# A helical minibinder against an Ophiocordyceps NUDIX hydrolase domain-like protein

A lone tryptophan marked the site on the target, a NUDIX hydrolase domain-like protein from Ophiocordyceps. Its broad indole ring, able both to pack against side chains and to donate a hydrogen bond, lay on a largely helical surface formed by the two ends of the chain.

Target sequence: MDINTFREEWARVHCEYNERVETLSRRKNELITSISQLSHQLSELNRLASTSERQRSAILFRRPVSHRGRFNLGCLGEDMAVMVSRTQDLTRSKEAAEAELRDVEAQLTAARVRFARELSRLRQ

Starting sequence of the 90-residue minibinder: SEIEEAAKELVKAAYEYFGGDKEKAKEFLKKVAEMSDDELFELMEEFFAEAEEEGSRKTVRLGFALAGILATGDVEKAKEELRKLIEELQ

This is the structural model for those sequences.
């Protein structure tokens, strides 16, 4: 191969590859950060749910003997429903991000193979 | 097969790069056979960067030989073929 032709084709192919990798790597890092944030939020919701269950149990078993006061359990039920709904939403978001991360990693591998194939053809 | 041809070209390119020094070429090929896909890719990029700067035909050939290995899509089989060829270089 003529060296000047090599330099021109290498610059083109390498630039295209670098731009693709930069885009995919940026998205990969965004997904890693998002998954970490979602994991933390899920952990906090689990902790709050456990605390709420203990508080609810304590309230239910601590009734005054001389009083027939009504305790409003609907408020605790609404808190748990919100926590369950939010947990489901965060879980779906995390699973979607994890699937996209696997796809981005597959695209990075494919970009390397394509780059190598383009270079191999230039040897002709 | 395509994998066999890629491995054979890498052996030839290494011999040319090291000026026919069989021991240096063999040592290099053994190291390549132990490399991960990532290490091979980085090595290929290093040789192409060197070739771009210096214009050496031998360096260009070696870069393309590494690209051929990666282009097979089955680097582990290519490394197995390479190991066989290295043993035959007695």
């Amino acid at each position: 191969m003529d060296i000047n032709t090599f330099r021109e084709e290498w610059a083109r192919v390498h630039c295209e590859y670098n731009e693709r990798v930069e885009t995919l790597s940026r998205r990969k890092n965004e997904l890693i950060t998002s998954i970490s944030q979602l994991s933390h939020q899920l952990s906090e919701l689990n902790r709050l749910a456990s605390t709420s269950e203990r508080q609810r149990s304590a309230i239910l078993f601590r009734r005054p003997v001389s009083h027939r006061g009504r305790f409003n359990l609907g408020c605790l039920g609404e808190d748990m429903a919100v926590m369950v709904s939010r947990t489901q939403d965060l879980t779906r978001s995390k699973e979607a991000a994890e699937a996209e991360l696997r796809d981005v990693e597959a695209q990075l591998t494919a970009a390397r193979v394509r780059f190598a194939r383009e270079l191999s053809r230039l040897r002709q | 097969s395509e994998i066999e041809e890629a491995a054979k070209e890498l052996v030839k390119a290494a011999y040319e790069y090291f000026g026919g020094d069989k021991e240096k070429a063999k040592e290099f090929l053994k190291k390549v056979a132990e490399m991960s896909d990532d290490e091979l890719f980085e090595l290929m990029e290093e040789f192409f960067a060197e070739a771009e700067e210096e214009g050496s035909r031998k360096t260009v050939r070696l870069g393309f030989a590494l690209a051929g290995i990666l282009a097979t899509g089955d680097v582990e089989k290519a490394k197995e073929e390479l190991r066989k060829l290295i043993e035959e270089l007695q």

Each variant carried one or two swaps in the binder and was compared with the running best from which it was made. All structures and all gains or losses in binding were computed predictions, and none was checked by experiment.

1. M44F and E45N, adjacent swaps in helix 3, ranked worse than the starting design. Neither that design nor the variant could be placed reliably on the target, so no contacts explained the difference.

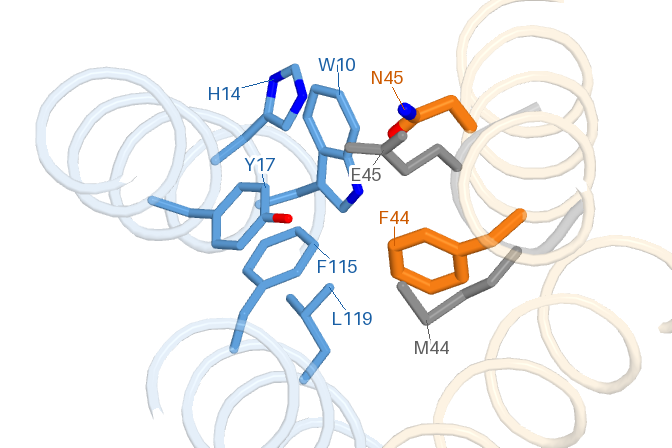
M44F and E45N near target Trp10, His14, Tyr17, Phe115 and Leu119, with old side chains in gray, new ones in orange and target residues in blue. In every panel, a dashed line is a polar contact in that particular model; the description keeps to bonds found in a majority of the models.

2. E9N, in helix 1, left the ranking about the same. The neutral amide that replaced the acid only grazed target Arg123, and the starting design had no dependable pose for comparison. The start remained the running best.

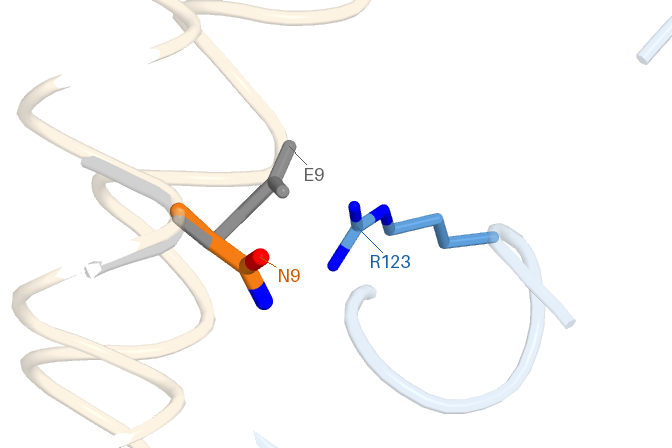
E9N beside target Arg123.

3. R57M and A71G, both in helix 4, were predicted to strengthen binding greatly. A defined pose emerged, with binder Met57 lying against target Asp2 and Ile3, and binder Gly71 making a backbone hydrogen bond to target Arg117. Methionine plausibly suited the nonpolar isoleucine better than arginine had, while losing a methyl group at position 71 may have let the backbone approach closely. The credit could not be divided, and both swaps entered the running best.

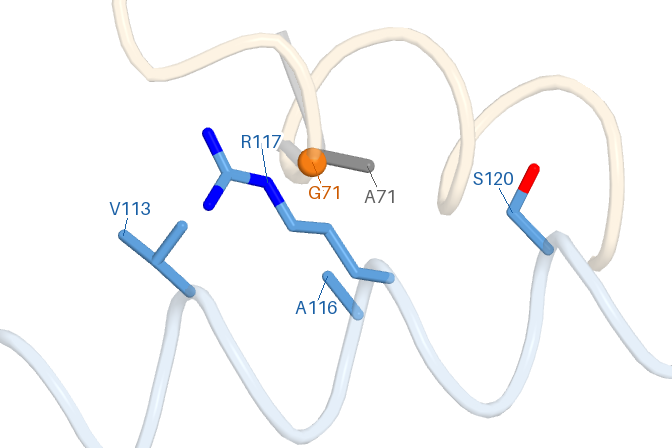
A71G among target Val113, Ala116, Arg117 and Ser120.

4. With F48E in helix 3 and G68A in helix 4, the variant ranked far worse. Binder Phe48 had nestled against target Phe6, Trp10 and Leu119, while binder Gly68 had just brushed target Ser120. Afterwards no reliable pose remained. Burying a carboxylate in that hydrophobic patch would probably be costly, although the added methyl at position 68 could also have interfered.

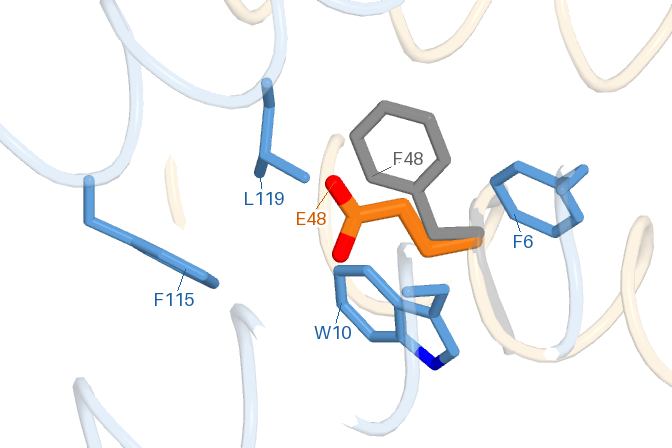
F48E, overlaid on the earlier design's pose, with target Phe6, Trp10, Phe115 and Leu119.

5. E9N, now made in helix 1 of the design carrying R57M and A71G, had no appreciable effect on predicted binding. Glutamate and asparagine alike made only glancing contact with target Arg123, suggesting that the negative charge had contributed little.

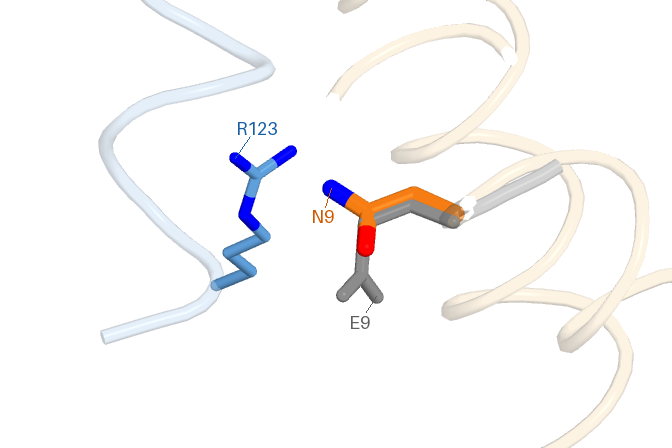
E9N shown with target Arg123.

6. G71E, in helix 4, was predicted to weaken binding sharply. The glutamate rested on target Arg117 and hydrogen-bonded to target Ser120, but the glycine's backbone bond to Arg117 disappeared, as did the packing of binder Ala67 against Ser120. This single swap suggested that close backbone approach mattered more here than the contacts a longer side chain could add.

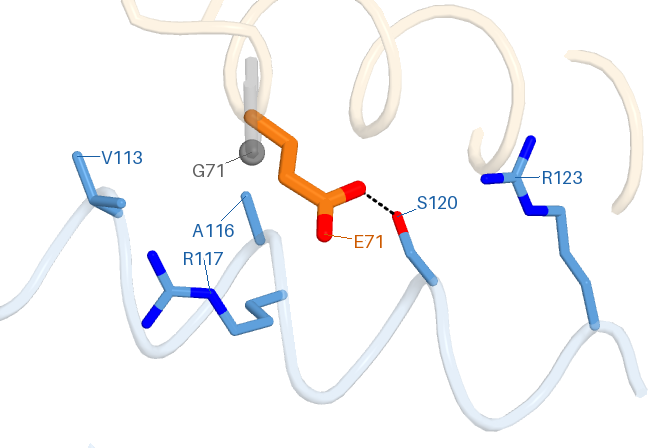
G71E with target Val113, Ala116, Arg117, Ser120 and Arg123.

7. The charge reversal E45R, in helix 3, ranked level with the running best. Glutamate's hydrogen bond to target His14 gave way to packing of the arginine against target Phe115. Either that bond was worth little or the new contact made up for it.

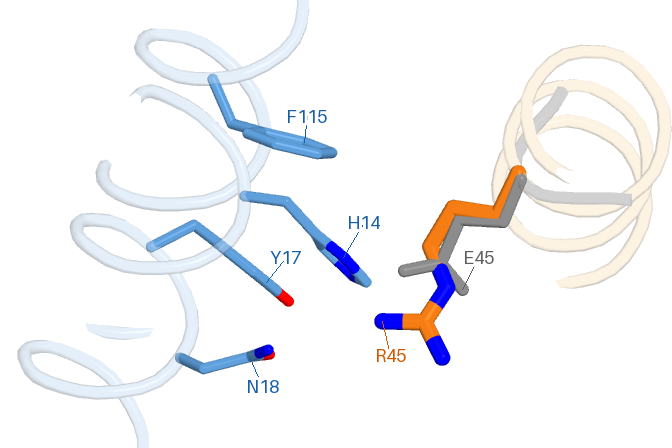
E45R near target His14, Tyr17, Asn18 and Phe115.

8. E52F, in helix 3, left predicted binding essentially unchanged. Binder Glu52 had both leaned on target Trp10 and hydrogen-bonded to it. Phenylalanine lost that bond, kept the backbone bond to target Arg7 and packed against both residues, while binder Ala51 reached target Phe6. Added nonpolar contact apparently balanced the lost polar one, and the swap was not kept.

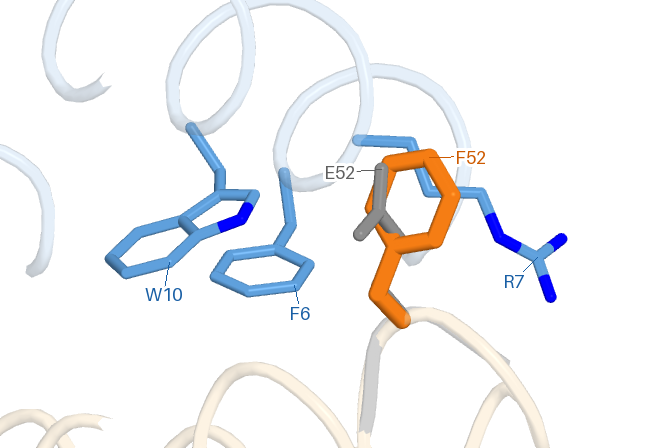
E52F beside target Phe6, Arg7 and Trp10.

9. E54A in helix 3, paired with L70K in helix 4, ranked far worse. Binder Glu54 had only skimmed target Arg7, and binder Leu70 target Val113 and Ala116, yet the variant had no trustworthy placement. Such light contacts did not explain so large a loss. Lysine may have been unwelcome beside those nonpolar residues or disturbed the binder's own packing, but neither swap was tested alone.

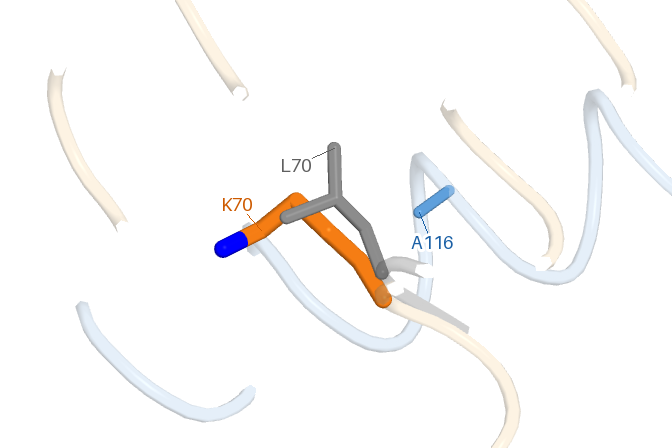
L70K, overlaid on the earlier design's pose, with target Ala116.

10. E9G in helix 1 and F48M in helix 3 made little difference to the ranking. Position 9 lost its faint touch on target Arg123, and Met48 held target Phe6 and Trp10 but not Leu119. Binder Met44 shifted from target Phe115 to Trp10, binder Ala51 and Phe64 met target Phe6, and binder Ala67 left target Ala116 and Ser120. A flexible hydrophobic side chain seemed an adequate substitute for the ring, though neither swap was retained.

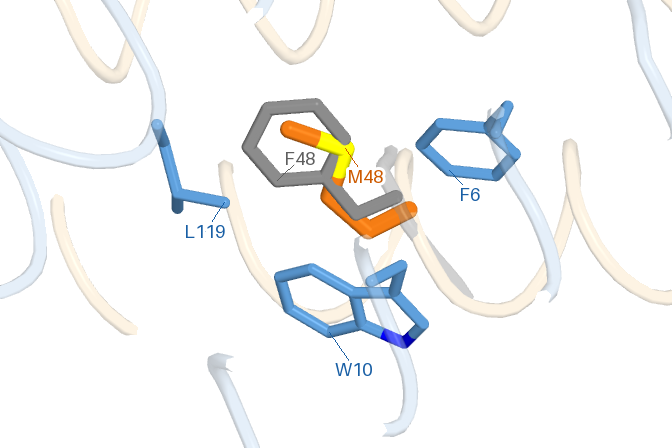
F48M with target Phe6, Trp10 and Leu119.

11. M57K in helix 4 and L82I in helix 5 were predicted to weaken binding greatly. Lysine gave up methionine's contacts with target Asp2 and Ile3, forming no lasting salt bridge in return. Binder Ala67 also lost target Ser120, although binder Ala51 gained target Phe6. Position 82 had no persistent target contact in either form, making M57K the likelier cause, though an effect of L82I on the fold remained possible.

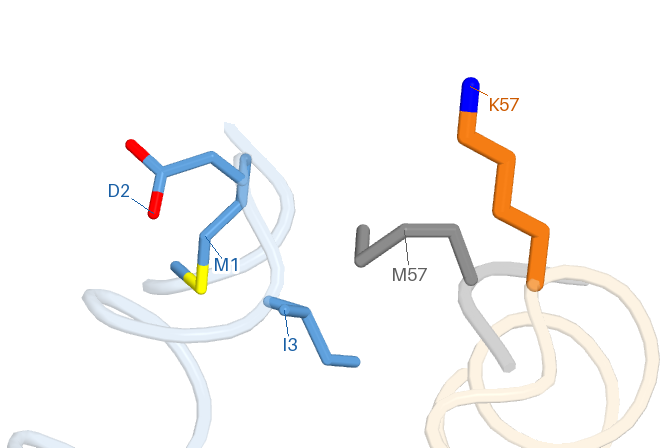
M57K near target Met1, Asp2 and Ile3.

12. The helix 3 pair D38T and E45F ranked worse. Binder Asp38 had formed a salt bridge with target Arg112, which threonine scarcely reached. Phe45 traded the hydrogen bond to target His14 for packing against Trp10, His14 and Phe115. Binder Met44 gained target Ala116, but it and binder Ala67 both lost target Leu119. The broken ion pair, displacement by the bulky ring, or both could have been responsible.

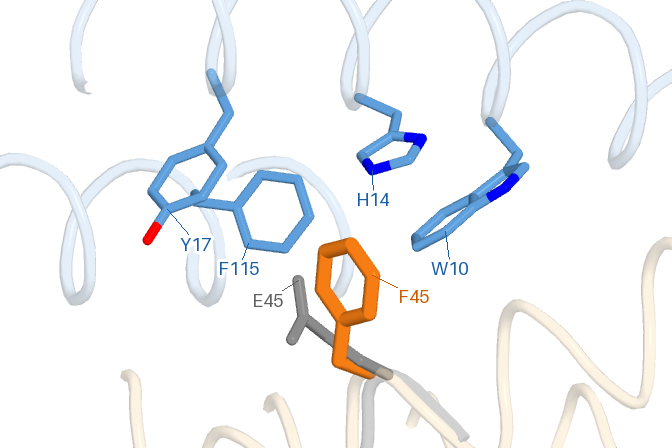
E45F among target Trp10, His14, Tyr17 and Phe115.

13. F64A, in helix 4, was predicted to strengthen binding and joined the running best. The phenylalanine had touched target Met1, Leu119, Leu122 and Arg123, whereas alanine sat against Ser120 and Arg123. Binder Ala51, Val60 and Arg61 gained contact with target Phe6, Leu122 and Arg123, respectively, while binder Met57 lost target Asp2. Despite its own contacts, the large ring may have kept its neighbours from settling onto the target.

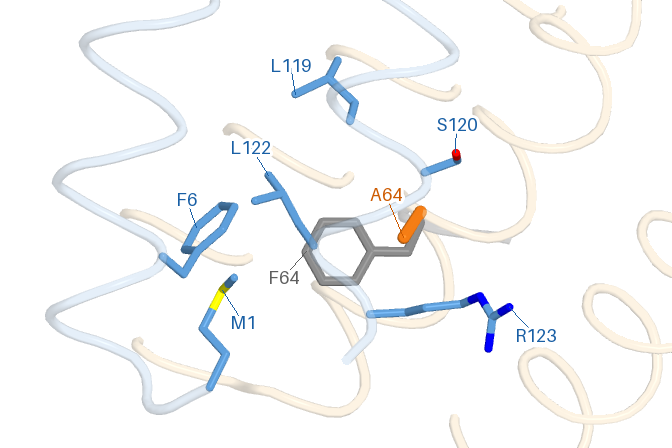
F64A with target Met1, Phe6, Leu119, Ser120, Leu122 and Arg123.

14. Combining K22V in helix 2 with A67M in helix 4 gave a variant that ranked far worse. Binder Lys22 had made no consistent target contact, but binder Ala67 had fitted against target Ala116, Leu119 and Ser120. The variant could no longer be positioned with confidence. Methionine was probably too long for that snug space, although its effect was not isolated.

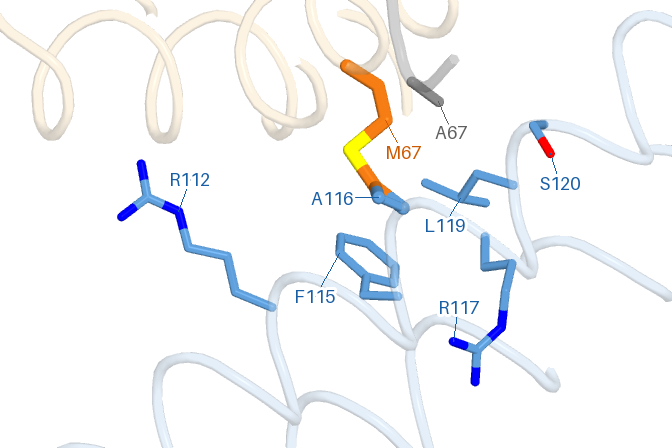
A67M among target Arg112, Phe115, Ala116, Arg117, Leu119 and Ser120.

15. E9W in helix 1 and G55V in the loop before helix 4 ranked on a par with the running best. Both positions had made only marginal contact. Trp9 now lay against target Arg123 and Gln124, and Val55 against target Ile3. Binder Glu45 lost its bond to target His14, and binder Ala64 replaced Val60 against target Leu122. Extra packing at the rim brought no evident net benefit.

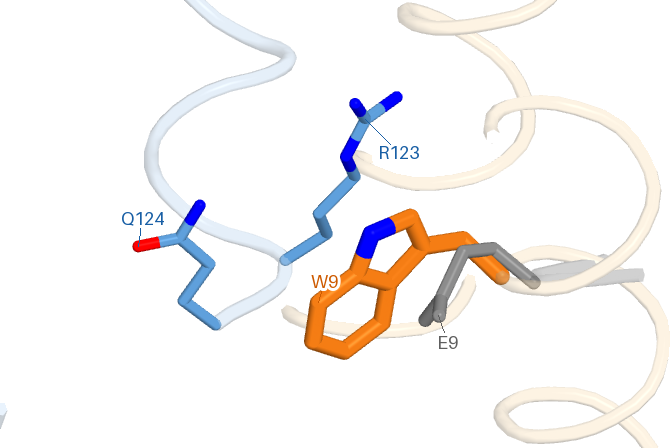
E9W beside target Arg123 and Gln124.

16. E45L and F47A, both in helix 3, ranked better and were carried into the running best. Leucine exchanged the hydrogen bond to target His14 for contact with target Phe115, and binder Met57 regained target Asp2. A medium-sized aliphatic side chain plausibly suited the Phe115 ring. Position 47 had no sustained target contact before or after, but trimming it could have helped indirectly, so the gain belonged to the pair.

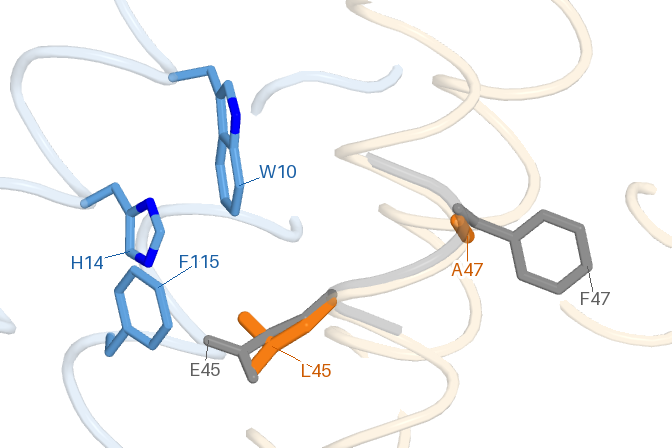
E45L and F47A with target Trp10, His14 and Phe115.

17. After D37E and E52F, both in helix 3, predicted binding stayed about where it was. Binder position 37 lost its slight contact with target Arg112. Phe52 kept the backbone bond to target Arg7 and spread across Phe6, Arg7 and Trp10, giving up glutamate's hydrogen bond to the tryptophan, while binder Met57 slipped off target Asp2. The exchange at position 52 again looked roughly even.

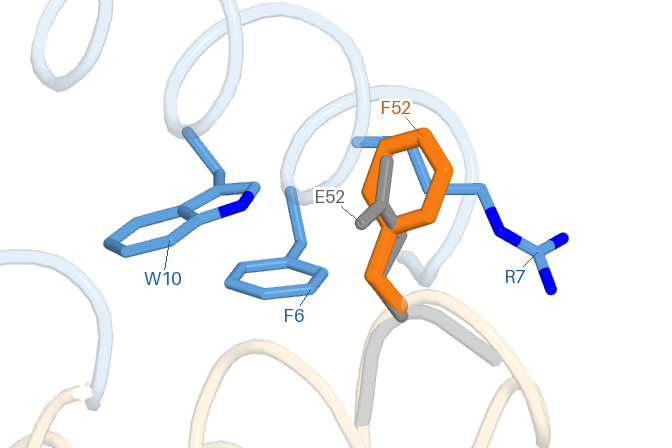
E52F shown with target Phe6, Arg7 and Trp10.

18. E9F in helix 1 and D37N in helix 3 ranked about the same as the running best. Phe9 made fuller contact with target Arg123 than glutamate had, and Asn37 lost the light touch on target Arg112. Binder Phe48 and Ala64 gained target Leu122, but binder Arg61 lost target Arg123 and binder Ala64 lost target Ser120. Contacts seemed merely redistributed, and neither swap was kept.

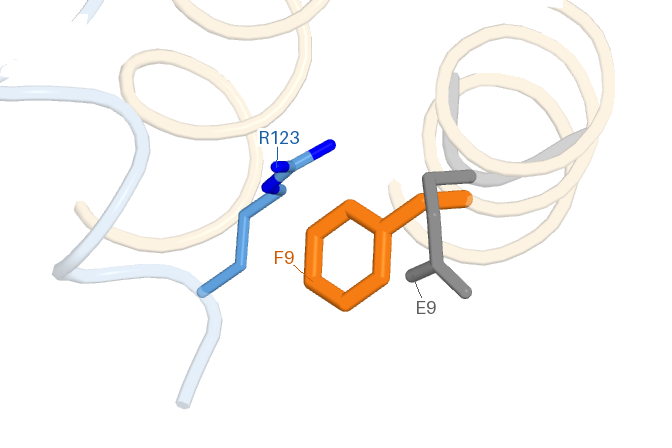
E9F beside target Arg123.

The best design overall was variant 16, which carried E45L, F47A, R57M, F64A and A71G. It ranked far better than the start and had a confidently predicted interface.

Final sequence: SEIEEAAKELVKAAYEYFGGDKEKAKEFLKKVAEMSDDELFELMLEAFAEAEEEGSMKTVRLGAALAGILGTGDVEKAKEELRKLIEELQ

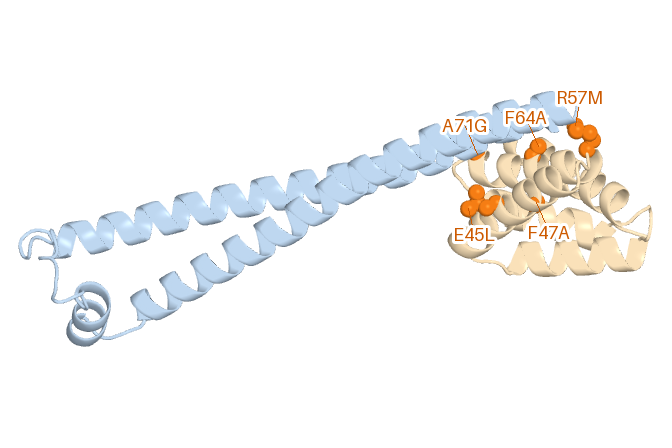
The whole final complex, with the target in pale blue, the binder in pale orange and the side chains that differ from the start as orange spheres.

The predictions favored a binder that met this target with two helices of different character. Helix 3 supplied hydrophobic bulk. Binder Phe48 covered target Phe6, Trp10 and Leu119, with methionine a tolerated substitute, and binder Phe41, Met44 and Leu45 gathered around target Phe115. Polar contacts flanked this patch: binder Asp38 paired with target Arg112, and binder Glu52 bonded to target Arg7 and Trp10, although phenylalanine served about equally well at position 52.

Along helix 4, the predictions favored small residues facing the target stretch from Ala116 to Arg123: alanine at binder positions 64 and 67, and glycine at 71. Earlier in that helix they favored methionine at 57 beside target Ile3, with binder Val60 and Arg61 adding packing.

The clearest things to avoid, each shown by a single swap, were phenylalanine at binder position 64 and glutamate at 71. Paired swaps also argued, less directly, against charge at 48, 57 or 70, a long side chain at 67, and removing the acid at 38 while placing a ring at 45. No residue tried at peripheral position 9 gave a predicted gain, so a close fit along the two helices appeared to matter more than added contact at the edge.